# Side-chain substitutions in a minibinder against an SMI1/KNR4 family protein

The binder covered a mixed surface on its target, the SMI1/KNR4 family (SUKH-1) protein from Andreprevotia lacus. At the centre lay a short turn and its neighbouring strands, offering nonpolar side chains and exposed backbone. An acidic helix, acidic loops and a few basic residues surrounded them.

Target sequence: MTSILEQRSQIGVDVLDGLEKKFGISFSDEYKSFLINTNGGKPSPKRFVTLDKKVESMVVRFFSAGTNEEESLEVEYEEYVASGAIPSDFIPIAYDPAGNRVLLCVGGEGRESIYYWSVDEEPEEFSCSRKYMRKISNGFNEFFDGLF

Starting binder, a helical design of 86 residues: MSRRRALFFKRLIRLLKRQVREGLRAYRENNGGNDDLFDDEFLREFLDEDDDDDDEEELRERFERLREIKRAIFEEFMREEREEEQ

Binder helix 1 ran from target Phe126, past Tyr80 and the Pro97–Gly99 turn, to Lys42. Helix 3 stretched from target Asp120 across Met58 to Arg47. All structures and binding outcomes here were predicted by computation, and none was measured. Each step modified the best design so far, the incumbent, and was compared with it.

## Step 1: Phe8Met/Arg25Gln

The Phe8Met/Arg25Gln variant gave roughly equal predicted affinity, and the starting design remained the incumbent. In helix 1, Phe8 had rested against target Phe126, which methionine only grazed, and Gln25 gave up the salt bridge to target Glu70. A new contact between binder Leu12 and target Phe126 may have compensated.

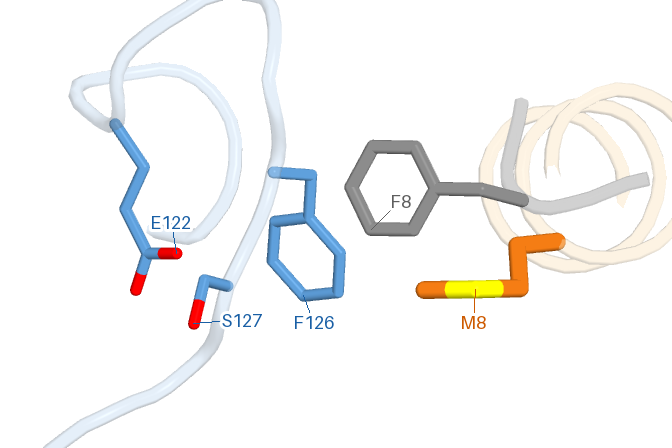
Phe8Met, with the old side chain in gray, the new one in orange, and target Glu122, Phe126 and Ser127 in blue. Dashes in these pictures mark polar contacts in a single prediction; the text follows the consensus of the predictions, so the two can differ.

## Step 2: Glu22Gln/Gly23Ser

With Glu22Gln/Gly23Ser, predicted binding improved, and the variant became the incumbent. Glu22, in helix 1, had paired with target Arg101 but lay close to the like charge of target Glu76. Neutral glutamine hydrogen-bonded to that arginine and settled against target Glu71 and Tyr95. Where Gly23 had hardly reached the target, serine bonded to the backbone of its Pro97 and Gly99. Relief of repulsion, the added bonds, or both could explain the gain.

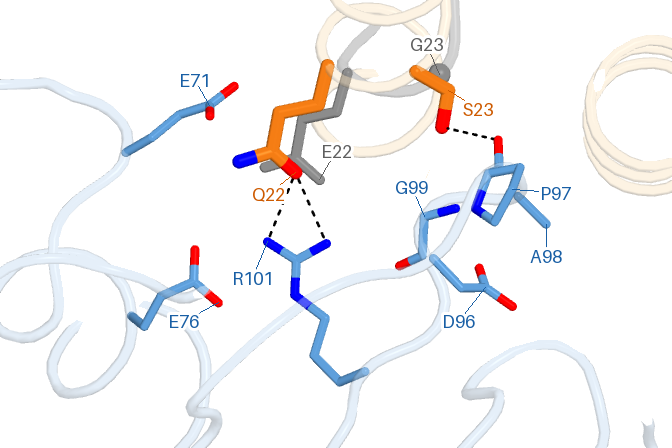
Glu22Gln/Gly23Ser beside target Glu71, Glu76, Pro97, Gly99 and Arg101.

## Step 3: Gln19Tyr/Phe77Met

Once Gln19Tyr/Phe77Met was introduced, the modelled interaction weakened greatly, and the pair was discarded. Gln19, in helix 1, had hydrogen-bonded to target Tyr80 and the Gly99 backbone. Tyrosine kept only the first bond while pressing against target Tyr80, Gly99, Arg101 and Val119. In helix 3, Met77 retained contact with target Pro97 and added Met58. The ring at position 19 plausibly crowded a site suited to a slim amide, although its effect was not isolated.

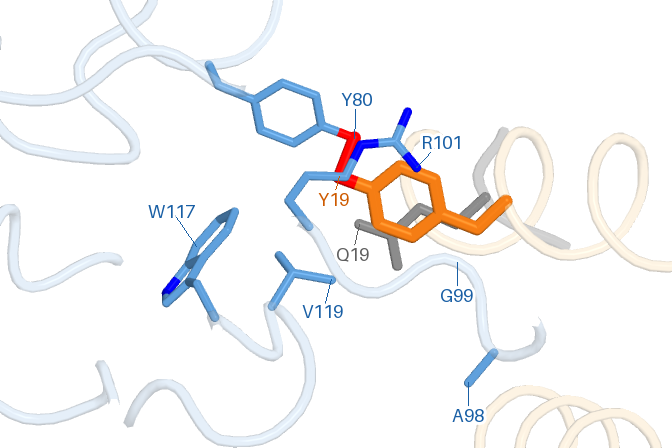
Gln19Tyr among target Tyr80, Gly99, Arg101 and Val119.

## Step 4: Ala26Ile/Glu29Lys

Relative to the incumbent, Ala26Ile/Glu29Lys made the predicted interaction weaker and was not kept. Late in helix 1, isoleucine leaned on target Val60 and Tyr95, which alanine had only brushed. Lys29 lost the glutamate's salt bridge to target Lys42 and found no lasting partner. The charge reversal may have outweighed the added packing, or the branched isoleucine may itself have fitted poorly.

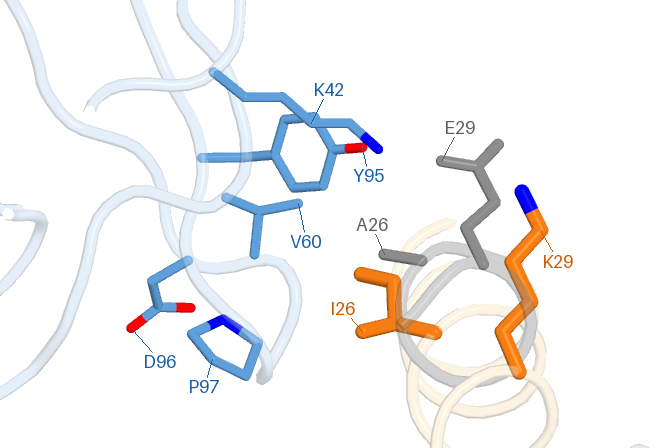
Ala26Ile/Glu29Lys near target Lys42, Val60 and Tyr95.

## Step 5: Phe8Asn/Arg67Gln

Phe8Asn/Arg67Gln retained about the same computed affinity, so the incumbent stood. Asn8 abandoned the ring's contacts with target Glu124, Glu125 and Phe126. In helix 3, Gln67 still touched target Asp120 but could not form arginine's salt bridge. Neither lost interaction appeared essential.

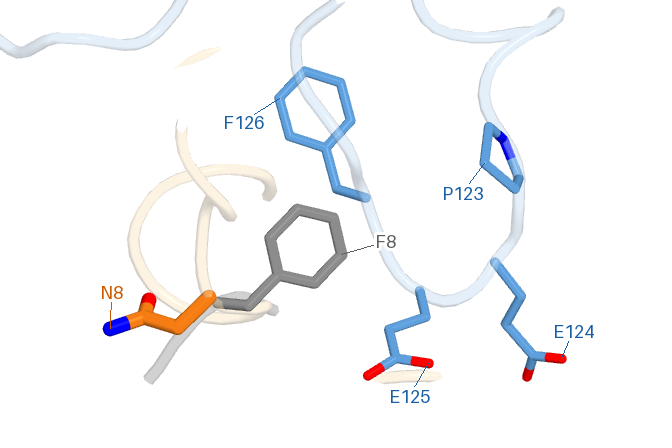
Phe8Asn beside target Pro123, Glu124, Glu125 and Phe126.

## Step 6: Glu29Arg/Arg67Tyr

The affinity of Glu29Arg/Arg67Tyr was estimated to be lower than the incumbent's, and it was set aside. Arg29 found a salt bridge with target Glu71, but placed a positive charge beside target Lys42, the glutamate's former partner. Tyr67 left target Asp120 for Glu121, and binder Arg25 lost its own bridge to target Glu71. This second reversal suggested that position 29 preferred an acid, though the tyrosine could have contributed.

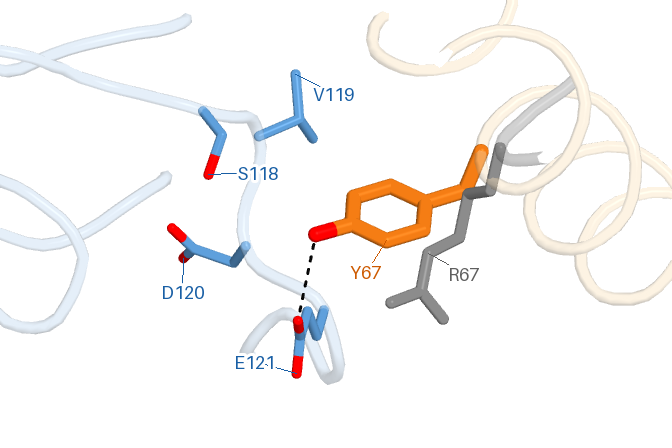
Arg67Tyr near target Val119, Asp120 and Glu121.

## Step 7: Phe74Leu/Glu85Thr

Phe74Leu/Glu85Thr yielded near parity in predicted affinity and was not adopted. In helix 3, leucine preserved the phenylalanine's packing against target Pro97 and Ala98 but no longer reached Ser57. Thr85 surrendered the salt bridge to target Arg47. Ion pairs near a chain end are often exposed to water, which may explain why this one seemed dispensable.

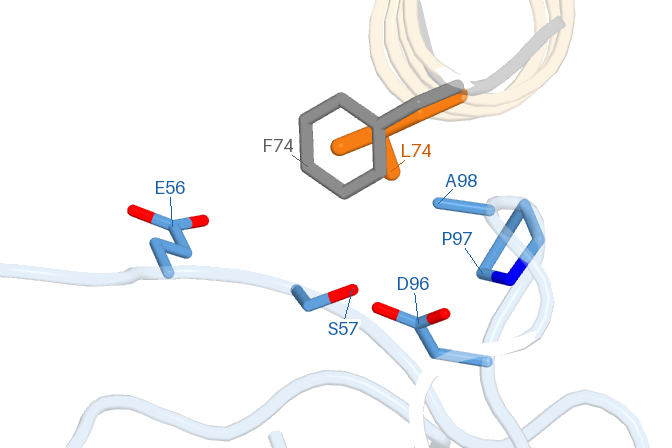
Phe74Leu with target Ser57, Pro97 and Ala98.

## Step 8: Arg18Lys/Ser23Thr/Ile73Val

For Arg18Lys/Ser23Thr/Ile73Val, modelled binding stayed about where it was, leaving the incumbent in place. In helix 1, Lys18 traded arginine's links to target Glu70 and Glu76 for a salt bridge with Glu79, and avoided the like charge of target Arg101. Thr23 replaced serine's backbone bonds with packing against target Tyr95 and Pro97. Position 73 in helix 3 remained marginal to the interface. These exchanges may have roughly cancelled.

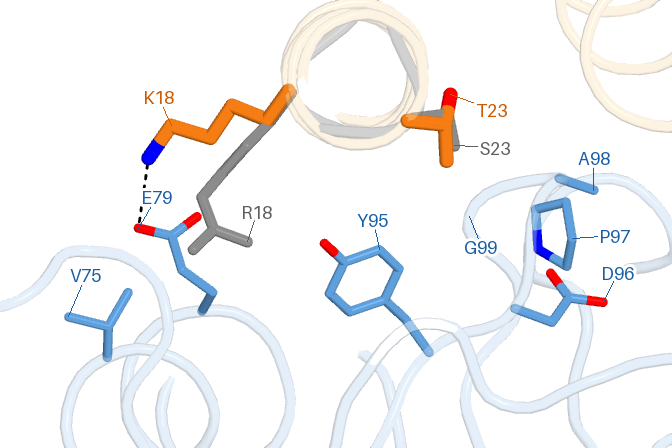
Arg18Lys/Ser23Thr with target Glu79, Tyr95, Pro97 and Gly99.

## Step 9: Phe8Trp/Leu15Glu/Glu81Lys

After Phe8Trp/Leu15Glu/Glu81Lys was introduced, the predicted interaction weakened, and the variant was dropped. Of the phenylalanine's contacts, Trp8 kept only target Phe126. Leu15, in helix 1, had lain against target Tyr80; glutamate added a hydrogen bond there but brought its charge close to target Glu79. In helix 3, Lys81 turned a salt bridge with target Lys46 into a meeting of like charges. Repulsion was a plausible cause, but no single substitution could be blamed.

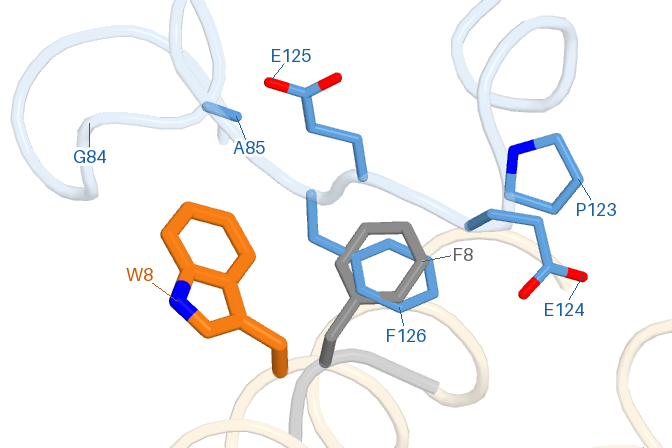
Phe8Trp near target Glu124, Glu125 and Phe126.

## Step 10: Gln22Val/Ser23Leu

Compared with the incumbent, Gln22Val/Ser23Leu made the computed interaction much weaker and was rejected. Valine lost the hydrogen bond to target Arg101 and made no persistent contact. Leucine lay against target Pro97 and Ala98, but its side chain could not bond to backbone as serine's had. Position 22 probably needed glutamine's reach and polarity, while position 23 may have had little room for bulk.

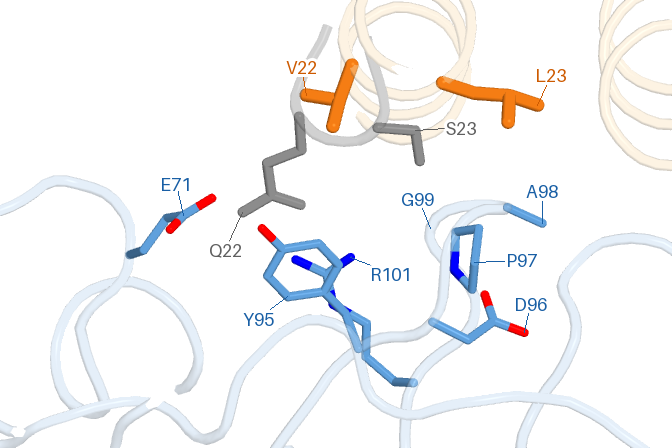
Gln22Val/Ser23Leu with target Tyr95, Pro97, Ala98 and Arg101.

## Step 11: Leu15Met/Ser23Gly/Arg67Lys

Predicted affinity was essentially retained with Leu15Met/Ser23Gly/Arg67Lys, and the incumbent held. Met15 stayed on target Tyr80 and also reached Trp117. Lys67 bonded to the backbone of target Asp120 in place of arginine's salt bridge. Gly23 gave up serine's bonds to the target turn, hinting that Gln22 mattered more in step 2, although the accompanying substitutions might have masked a loss.

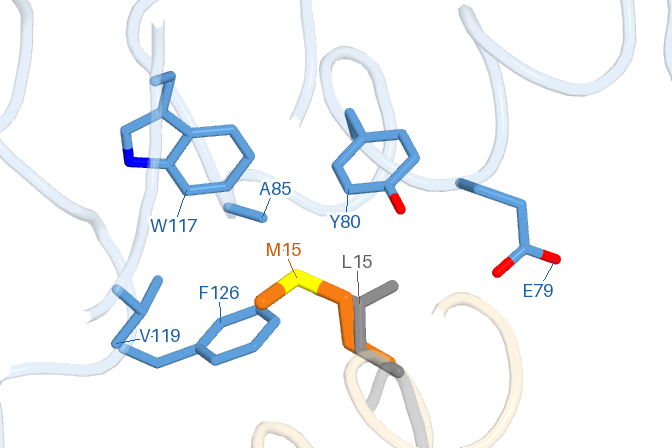
Leu15Met among target Glu79, Tyr80 and Trp117.

## Step 12: Arg11His/Leu15Ile/Phe77Leu

The estimated affinity of Arg11His/Leu15Ile/Phe77Leu was close to that of the incumbent, which was kept. In helix 1, His11 lost arginine's hydrogen bond to the backbone of target Ser83 but touched both that residue and target Phe126. Ile15 and Leu77 maintained contact with target Tyr80 and Pro97, respectively. These nonpolar contacts apparently tolerated changes of shape.

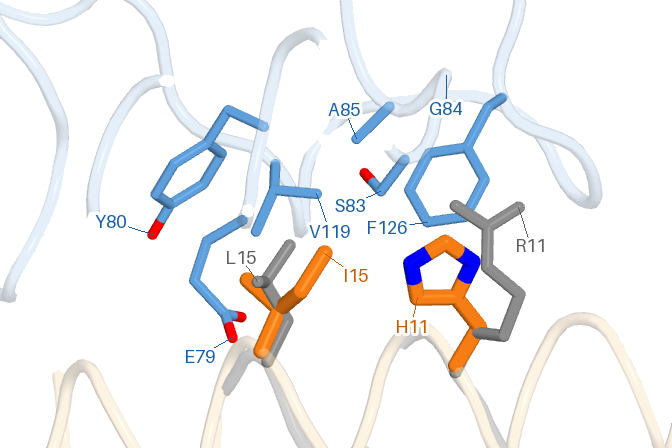
Arg11His/Leu15Ile beside target Tyr80, Ser83 and Phe126.

## Step 13: Gln22Trp/Arg67Tyr/Glu81Leu

Gln22Trp/Arg67Tyr/Glu81Leu produced a large loss of predicted affinity and was discarded. Tryptophan spread over target Glu70, Glu71 and Tyr95 but lacked glutamine's bond to target Arg101. Tyr67 and Leu81 still touched the target while losing salt bridges to its Asp120 and Lys46. Binder Ser23 and Lys70 also lost bonds to the backbone of target Gly99 and Ala98. Nonpolar bulk seemed a poor replacement for this polar network.

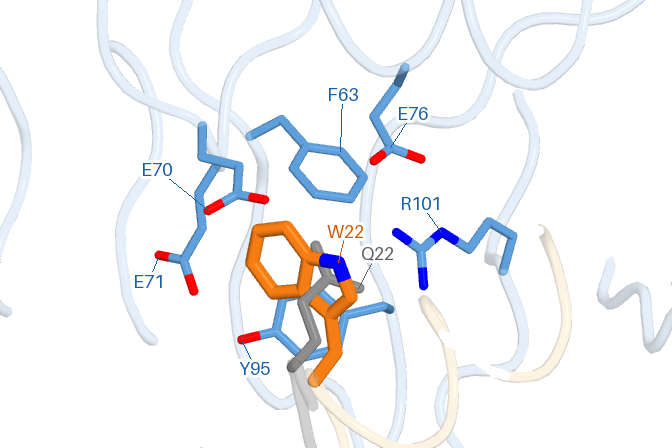
Gln22Trp with target Glu70, Glu71, Tyr95 and Arg101.

## Step 14: Leu15Lys/Glu81Arg

In the case of Leu15Lys/Glu81Arg, expected binding changed little, and neither substitution was carried forward. Lys15 left target Tyr80, forming a salt bridge to target Glu79 and a hydrogen bond to Ser83. Arg81 remained on target Met58 but replaced the bridge to target Lys46 with a like charge. Either the effects offset each other or reversal at position 81 cost little, which would cast suspicion on Glu15 in step 9.

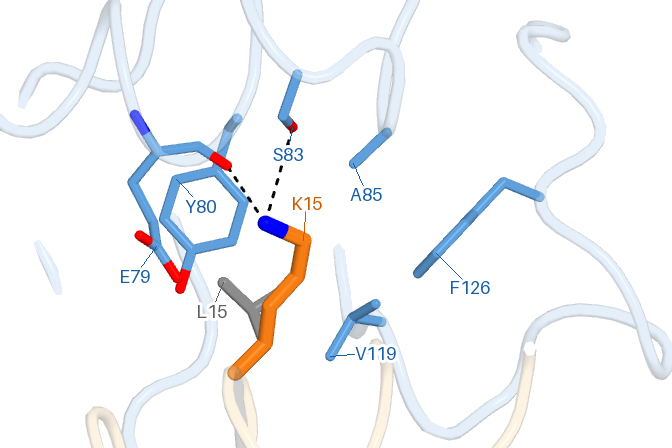
Leu15Lys near target Glu79, Tyr80, Ser83 and Phe126.

## Step 15: Arg11Lys/Arg67Lys/Phe77Tyr

Once Arg11Lys/Arg67Lys/Phe77Tyr was in place, the modelled interaction strengthened, and this variant became the incumbent. Tyr77 kept the ring's contact with target Pro97 and added packing against Met58, while its hydroxyl allowed a hydrogen bond to target Lys46. Lys11 preserved the backbone bond to target Ser83 but left Phe126, and Lys67 again bonded to the backbone of target Asp120. Binder Arg4 and Arg5 also engaged the target's Glu122–Phe126 loop. Lys67 had brought no evident gain in step 11, making tyrosine an attractive but unproven explanation.

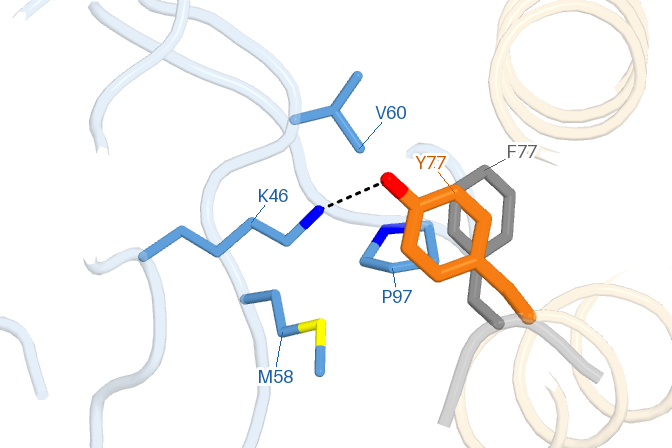
Phe77Tyr with target Lys46, Met58, Val60 and Pro97.

## Step 16: Phe8Tyr/Met78Phe/Glu81Gln

Against the new incumbent, Phe8Tyr/Met78Phe/Glu81Gln made the predicted interaction neither clearly stronger nor weaker, and was not kept. Tyr8 added a backbone bond to target Ala85 and reached Cys128. In helix 3, Phe78 extended from target Met58 to Arg47. Gln81 replaced the salt bridge to target Lys46 with a hydrogen bond, while binder Tyr77 lost its bond to that lysine. Gains and losses may have balanced.

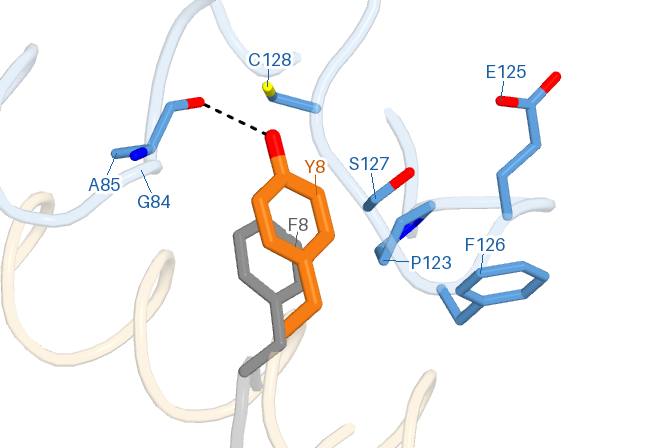
Phe8Tyr among target Ala85, Pro123, Phe126 and Cys128.

## Step 17: Gln19Glu/Phe46Leu/Met78Phe

Computed affinity diminished with Gln19Glu/Phe46Leu/Met78Phe, so the incumbent remained. Glu19 kept glutamine's contacts with target Tyr80 and Gly99, Phe78 packed as in step 16, and position 46 in helix 2 made no lasting target contact with either side chain. The contacts did not explain the loss. Partial burial of a charge at position 19, or altered packing within the binder, might have been responsible.

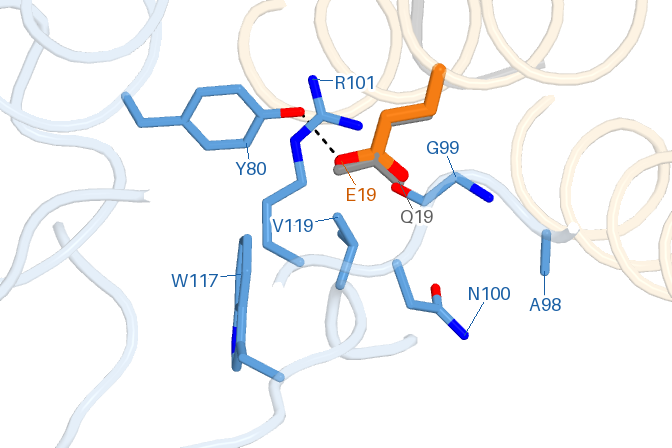
Gln19Glu beside target Tyr80, Gly99 and Arg101.

## Step 18: Phe63Tyr/Arg82Gln

The affinity of Phe63Tyr/Arg82Gln was estimated to be near the incumbent's, and the pair was not adopted. In helix 3, Phe63 had rested on target Val119, Glu121 and Glu122; tyrosine hydrogen-bonded to their backbone but packed only against the last. Position 82 scarcely met target Arg47 before or after. The new bonds may merely have repaid the lost packing and the cost of displacing water.

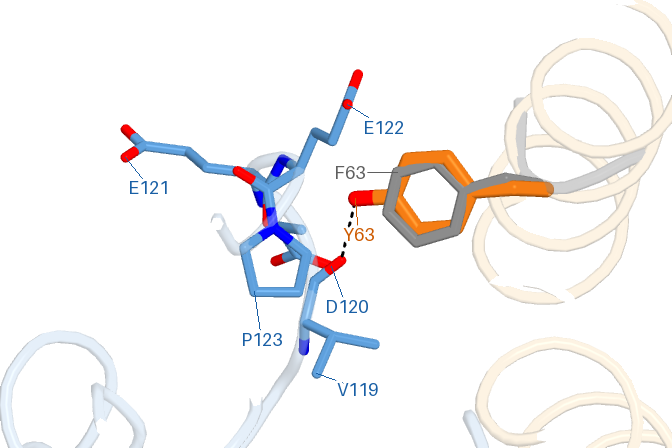
Phe63Tyr with target Val119, Glu121 and Glu122.

## The final design and the target's preferences

The best design overall came from step 15: MSRRRALFFKKLIRLLKRQVRQSLRAYRENNGGNDDLFDDEFLREFLDEDDDDDDEEELRERFERLKEIKRAIFEEYMREEREEEQ

It carried Arg11Lys/Glu22Gln/Gly23Ser/Arg67Lys/Phe77Tyr and was predicted to bind far better than the starting design, with a confidently modelled interface.

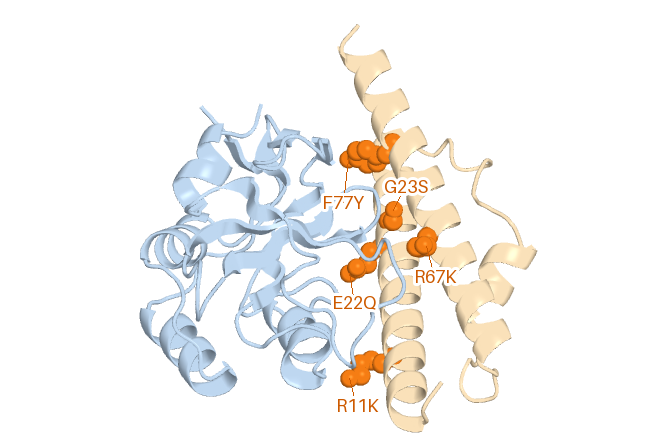
The final complex, with the target in pale blue, the binder in pale orange and side chains that differ from the start as orange spheres.

Because substitutions came in groups, preferences at single positions remain inferences. The predictions chiefly favored neutral polar side chains in the middle of binder helix 1: glutamine at 19 for target Tyr80, glutamine at 22 for target Arg101, and a small residue such as serine at 23 against the target turn. Farther along, they favored alanine at 26 and an acid at 29, facing target Lys42.

On helix 3, they favored nonpolar packing at 74 and 78 over target Pro97, Ala98 and Met58, tyrosine at 77 within reach of target Lys46, and lysines at 67 and 70 bonding to target backbone, although position 70 was never varied. Binder positions 8, 15, 25, 81 and 85 were more permissive. The changes to avoid were those that accompanied predicted losses: a ring or an acid at 19, hydrophobic residues at 22, bulk at 23, a base at 29, tyrosine at 67, and an acid at 15 beside target Glu79.